# Design review: a minibinder against an actinomycete sigma-70 factor

A serine at the start of a hydrophobic helix marks this site on the target, a sigma-70 family RNA polymerase sigma factor from Actinomycetes.

Target sequence: MSDTEPGAAADPATRVFMDNRELLFSIVYNMLGSVADTDDVLQETWLGWASRYRQPDTEPIENPRGYLVRIGVNQALARQAAVRRRRETYVGPWLPEPLATGDDTADRGAGSELVSMALLVVLESLSPLERAVFVLHDVFGYSYAEIAGTLARRPATIRQLGHRAREHVQARPPGSVRTRTFSGT

Starting binder: PSKEERRNRRFILKFNELDEIFLEAWQSGGDNSELEKEYEKALKELIEIDPEKKAFIKIYKVLYELFFER

Predicted structure:
């Protein structure tokens, strides 16, 4: 169990997971903002996938990507309360901590782990469900109907969450920095 | 360094530049027409460096639409 990380794969279950690993990482990381928590979710997603795929009496999964995304997103949601509690009680600045390879993030190779700090800062204004809906819909292009199935919510509720999420993202941090003057224009 | 490695390094540098421009505009909270122009230019350059990195490019298109075009 401890070494169930997918490696060089000869079997189809591992190949399917590895084909989707980059997508899963990107979605879950944007929900959690923590590499360690994201890696844990991906490992749990792999275990659920491998167990389901290898059961001899189960029917083939028609949409493997959708199934994997569902597992990962629900695992990420289950973790969000604990992750937010750690952030809220942390007295220092909270920052995502990608592995640095130089004096800044510019020296990372081209990979799925490239992280937008701008997006993460914006997403901090959203509740857990708003964040999930925004990430899936606005960043990854899922329809509200697909998200409703993934989150086991009514489509109308998901659309309302999406609308609120966009409003929150468009709202700026309240009053901490005055705008540049426009009077001289 | 290979052609691909040089392209990836250029992409990462431009990606980080876009982050910096956005965060400056986001924190200022006001009329950001100069920063918007800088953002648009940097986004065009990001796309020119490697248009196949669609997921990363999409992030900055979404941020542009929500913040500068609203």
């Amino acid at each position: 169990m401890s070494d169930t990380e997918p490696g060089a794969a000869a079997d189809p279950a591992t190949r399917v997971f590895m084909d989707n690993r980059e997508l899963l990482f990107s979605i879950v990381y944007n929900m959690l903002g923590s590499v360690a928590d994201t890696d844990d979710v991906l490992q749990e997603t792999w275990l659920g996938w491998a167990s389901r795929y290898r059961q001899p009496d189960t029917e083939p999964i028609e949409n493997p990507r959708g199934y994997l995304v569902r597992i990962g997103v629900n695992q990420a949601l289950a973790r969000q309360a604990a992750v937010r509690r750690r952030r809220e009680t942390y007295v220092g600045p909270w920052l995502p901590e990608p592995l640095a390879t130089g004096d800044d993030t510019a020296d990372r190779g081209a990979g799925s782990e490239l992280v937008s700090m701008a997006l993460l800062v914006v997403l901090e204004s959203l509740s857990p469900l708003e964040r999930a809906v925004f990430v899936l819909h606005d960043v990854f292009g899922y329809s509200y109907a697909e998200i409703a199935g993934t989150l086991a919510r009514r489509p109308a509720t998901i659309r309302q969450l999406g609308h609120r999420a966009r409003e929150h993202v468009q709202a700026r941090p309240p009053g901490s920095v005055r705008t540049r003057t426009f009077s001289g224009t | 360094p290979s052609k691909e490695e040089r392209r990836n390094r250029r992409f990462i540098l431009k990606f980080n530049e876009l982050d910096e421009i956005f965060l400056e505009a986001w924190q200022s909270g006001g009329d950001n027409s100069e920063l918007e122009k800088e953002y648009e230019k940097a986004l065009k350059e990001l796309i020119e460096i490697d248009p196949e990195k669609k997921a990363f490019i999409k992030i900055y298109k979404v941020l542009y639409e929500l913040f500068f075009e609203r």

That serine is target S116, and binder residues D19 and Y60 both form hydrogen bonds to it. Around them, the binder's first and third helices cover a largely nonpolar target surface that includes L114, A118, L119, V121, V122 and F134. All structures and outcomes here are computational estimates, and none has been measured. Each variant is built on the best design so far, called the reference, and compared with it. Replacements are always in the binder.

1. N32->I changes a loop asparagine that has no consistent contact with the target. The variant ranks about level with the starting design, which remains the reference. I32 only grazes target R172, while the binder shifts and its D19 settles against target A118. The isoleucine probably buries too little surface to matter here.

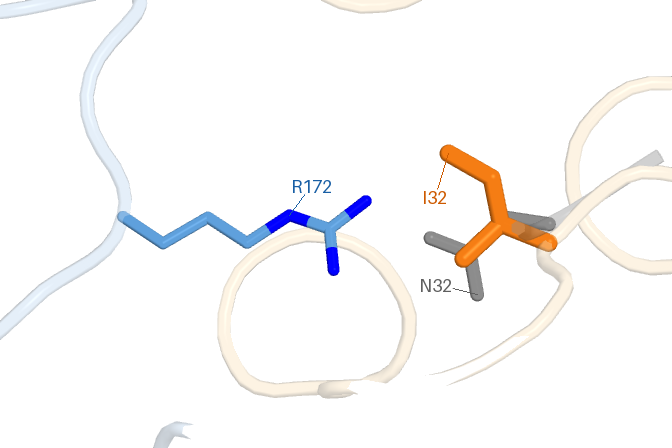
N32->I near target R172, with the old side chain in gray, the new one in orange and target residues in blue. Dashes in these pictures mark polar contacts in a single prediction; only those that persist from model to model count as bonds in the text.

2. N16->M replaces a first-helix asparagine that also lacks a regular target partner. Predicted binding is weaker, and N16 stays. The variant cannot be placed reliably on the target, so contacts offer no explanation.

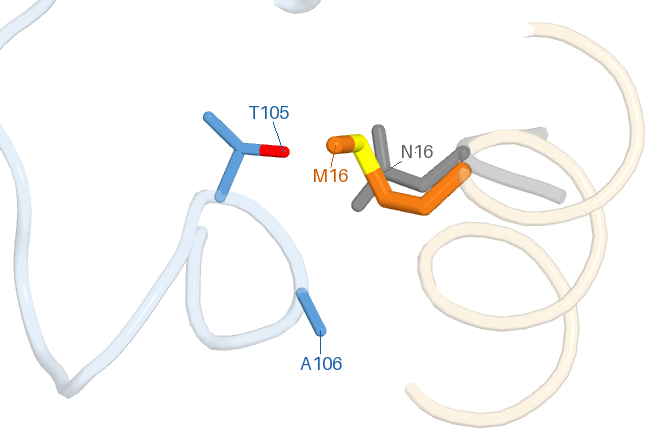
N16->M overlaid on the reference pose, with target T105 and A106.

3. D19->L removes the first-helix aspartate that hydrogen-bonds to target S116 and the backbone of M117. This variant ranks far lower and is set aside. No dependable bound arrangement emerges. Backbone NH groups at the start of a helix need acceptors, and leucine would presumably cover those of the target without satisfying them.

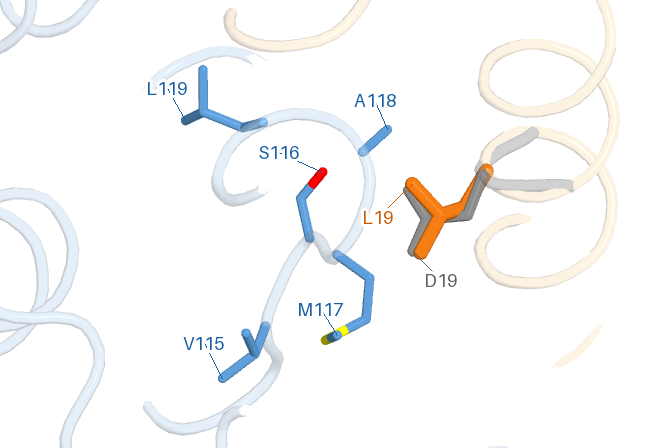
D19->L superimposed on the reference pose, beside target V115 through L119.

4. N8->E puts a negative charge early in the first helix, where the asparagine rests against target A110. Predicted binding is essentially unchanged, so the reference stands. E8 finds no lasting partner, and in the shifted pose binder F67 leaves target R172. Neither lost contact appears essential.

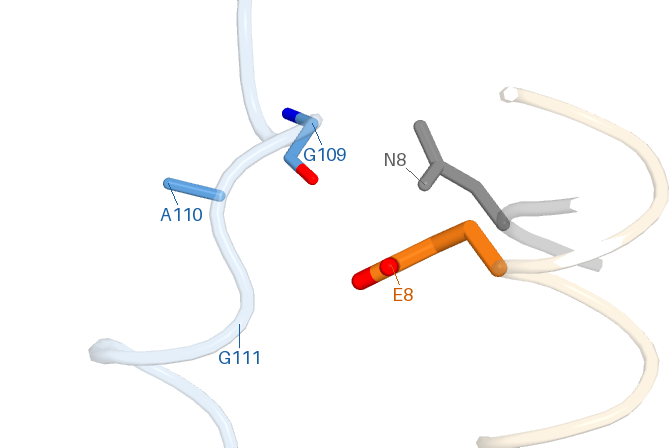
N8->E alongside target G109, A110 and G111.

5. Q27->R alters a first-helix glutamine with no persistent target contact. The ranking hardly moves, and Q27 is retained. R27 brushes target S176, and binder L66 loses its contact with target V169. The position seems too peripheral for the added charge to count.

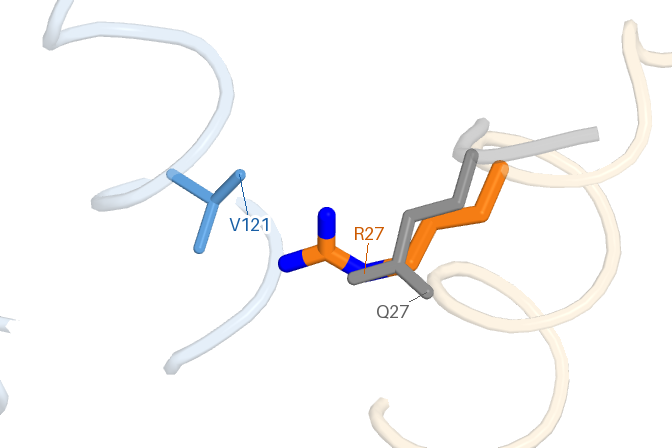
Q27->R shown with target V121.

6. F15->M exchanges a first-helix ring that lies against target L114, V115 and S116 for a flexible side chain. The variant ranks higher and becomes the reference. M15 makes only glancing contact with target V115. As the binder shifts, its F11 leaves target L114 and its D19 gains packing against target A118. The slimmer methionine may let the binder seat more comfortably, although the A118 contact alone brings no gain in variant 1.

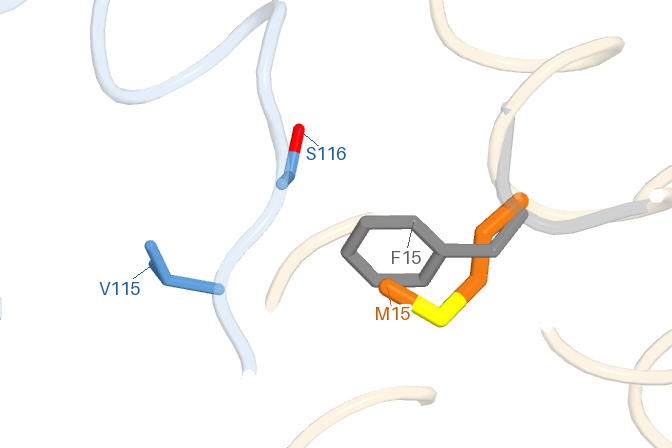
F15->M near target V115 and S116, with the previous binder laid onto the new pose.

7. D19->E and L63->F enlarge two interface residues together. D19 now hydrogen-bonds to target S116 and the backbones of M117 and A118, while L63, in the third helix, sits against target L119. Predicted binding is much weaker, and neither replacement is kept. There is no trustworthy pose to inspect. Glutamate may overreach its partners or phenylalanine may crowd the interface, but the effects cannot be separated.

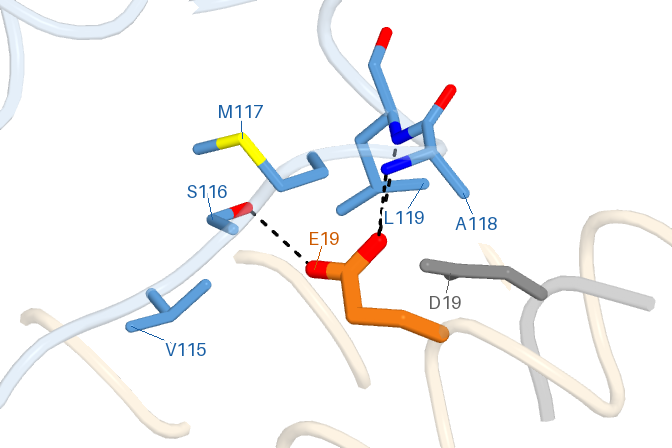
D19->E beside target V115 through L119.

8. F22->Y and Q27->A both fall in the first helix, where F22 contacts target A118 and V122 and Q27 now skims target P173. The pair ranks lower and is dropped. In a shifted pose, Y22 keeps the same partners and A27 lightly touches target S176. A hydroxyl on a nonpolar patch is a plausible cost, though the alanine could also contribute.

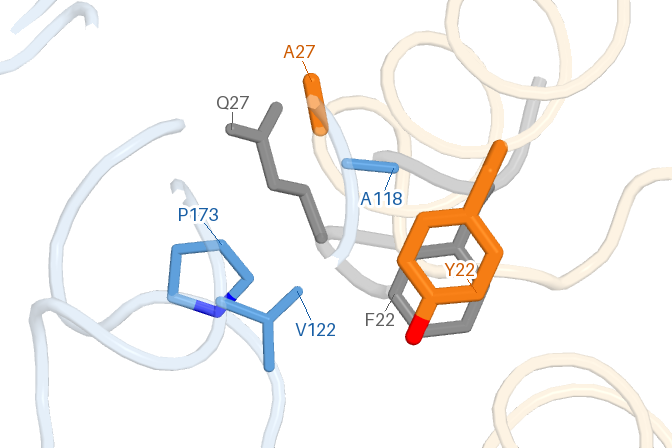
F22->Y and Q27->A with target A118, V122 and P173.

9. I12->V shortens a first-helix residue that has no stable target contact in the current reference. The two designs rank about equally, and I12 stays. V12 lies against target L114, suggesting that a smaller branched hydrophobe fits here without offering any advantage.

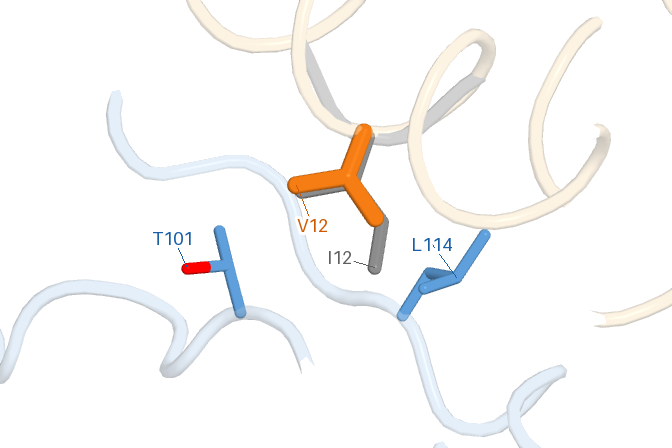
I12->V near target T101 and L114, with the previous binder laid onto the new pose.

10. D19->S substitutes a small hydroxyl side chain for the carboxylate bonded to target S116, M117 and A118. Predicted binding is far weaker, so D19 remains. S19 preserves the backbone hydrogen bonds to target M117 and A118 but loses the bond to S116. The pose also moves, and binder L66 parts from target R166. Taken with the leucine and glutamate variants, this suggests that the site needs aspartate's particular reach and its negative charge, which suits the positive end of a helix dipole.

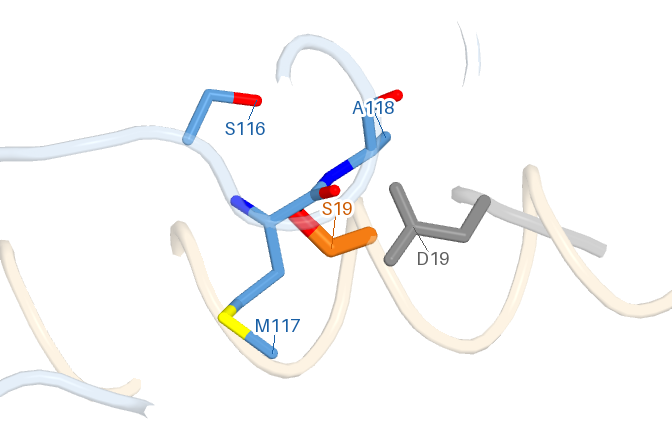
D19->S with target S116, M117 and A118.

11. A55->Q lengthens a third-helix alanine that makes no regular contact with the target. This variant ranks higher and takes over as the reference, carrying M15 with it. Q55 hydrogen-bonds to the backbone of target V139 and leans on F140. Elsewhere, binder M15 gains packing with target L114 and V115, and binder K53 with target L114. Glutamine likely helps by spanning a gap that alanine cannot, bringing a polar tip to the edge of the interface.

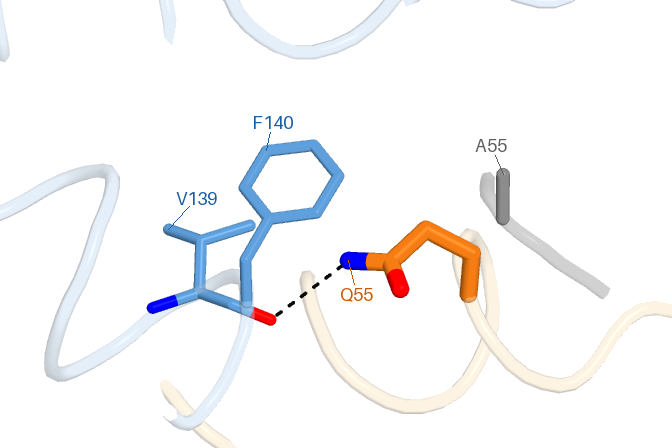
A55->Q next to target V139 and F140.

12. I12->S places a small polar residue where isoleucine now rests on target L114. Predicted binding stays about the same, and the reference is unchanged. S12 scarcely reaches that leucine, whose other binder neighbors may make up for the loss.

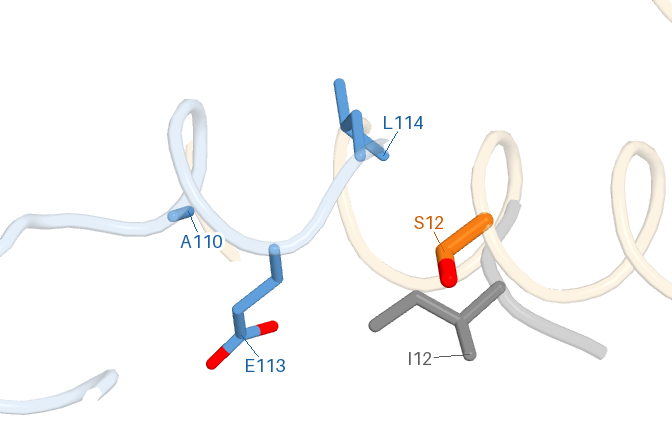
I12->S with target A110, E113 and L114.

13. R9->I and N32->I introduce isoleucines in the first helix and a loop, replacing residues without sustained target contacts. Predicted binding is stronger, and both enter the reference. Neither isoleucine engages the target consistently. Binder K58 gains contact with target V139, while binder M15 and W26 lose packing with target V115 and V121 respectively, and Q55 loses its bond to the target V139 backbone. These changes do not readily explain the gain. N32->I alone is neutral in variant 1, but that background differs, so the credit stays with the pair.

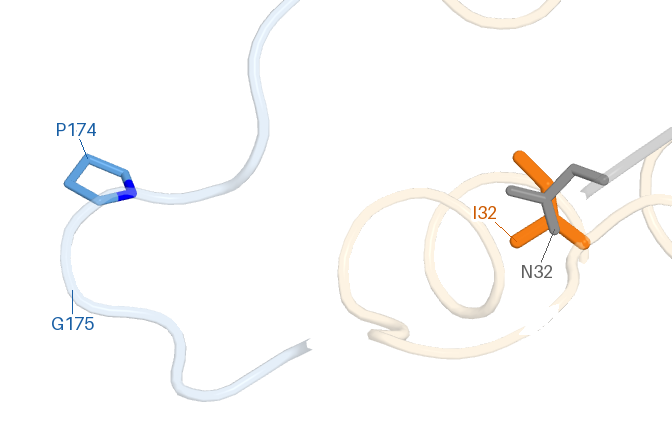
N32->I near target P174 and G175.

14. M15->E and F56->E put carboxylates at first- and third-helix positions that both press on target L114. The variant ranks far lower and is not carried forward. E15 has no lasting contact, although E56 still meets the leucine. Binder I12 also leaves target L114, and binder Y60 loses its hydrogen bond to target S116. Charges around a hydrophobic side chain probably disrupt this cluster, though each replacement's share is unknown.

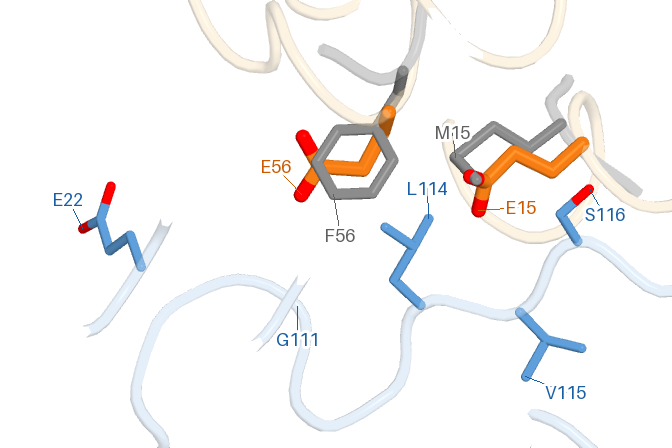
M15->E and F56->E with target E22, G111, L114, V115 and S116.

15. I12->S is made again, now alongside I9 and I32, with I12 still lying against target L114. Here it ranks lower, and the reference keeps I12. S12 again makes only marginal contact with the leucine, while binder M15 regains target V115 and Q55 recovers its bond to the target V139 backbone. Compared with variant 12, the value of hydrophobic packing here seems to depend on the rest of the binder, for reasons the contacts leave unclear.

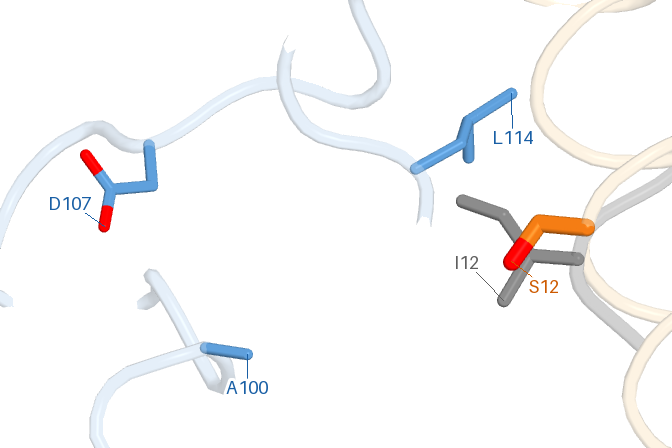
I12->S with target A100, D107 and L114.

The best design overall is variant 13, which combines R9->I, F15->M, N32->I and A55->Q. It ranks far higher than the start, and its interface is predicted with confidence.

Final binder: PSKEERRNIRFILKMNELDEIFLEAWQSGGDISELEKEYEKALKELIEIDPEKKQFIKIYKVLYELFFER

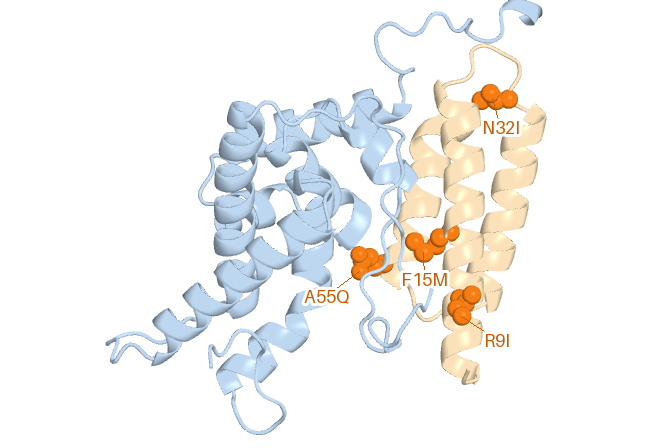
The whole final complex, with the target in pale blue, the binder in pale orange and side chains that differ from the start as orange spheres.

Above all, the predictions favor aspartate at binder position 19, where it bonds to target S116 and caps the backbone of M117 and A118, with binder Y60 also bonding to the serine. Around target L114 they favor a nonpolar cluster of binder F11, I12, M15 and F56. Methionine is preferred to phenylalanine at 15, and valine is tolerated at 12. At 55 they favor glutamine over alanine, and in the final model it lies on target F140 and hydrogen-bonds to target E22 and S26. The isoleucines at 9 and 32 are favored together, without a clear structural reason.

The rest of the modelled interface is mostly hydrophobic, although these positions are not tested individually. Binder F22, L23 and W26 cover target A118, V121 and V122, while binder I59, V62 and L66 cover target L119, F134 and V169. The predictions argue against replacing D19, placing acidic residues at both 15 and 56, or introducing methionine at 16. They also disfavor serine at 12 in the final background, and the tested pairs that enlarge F22 or L63.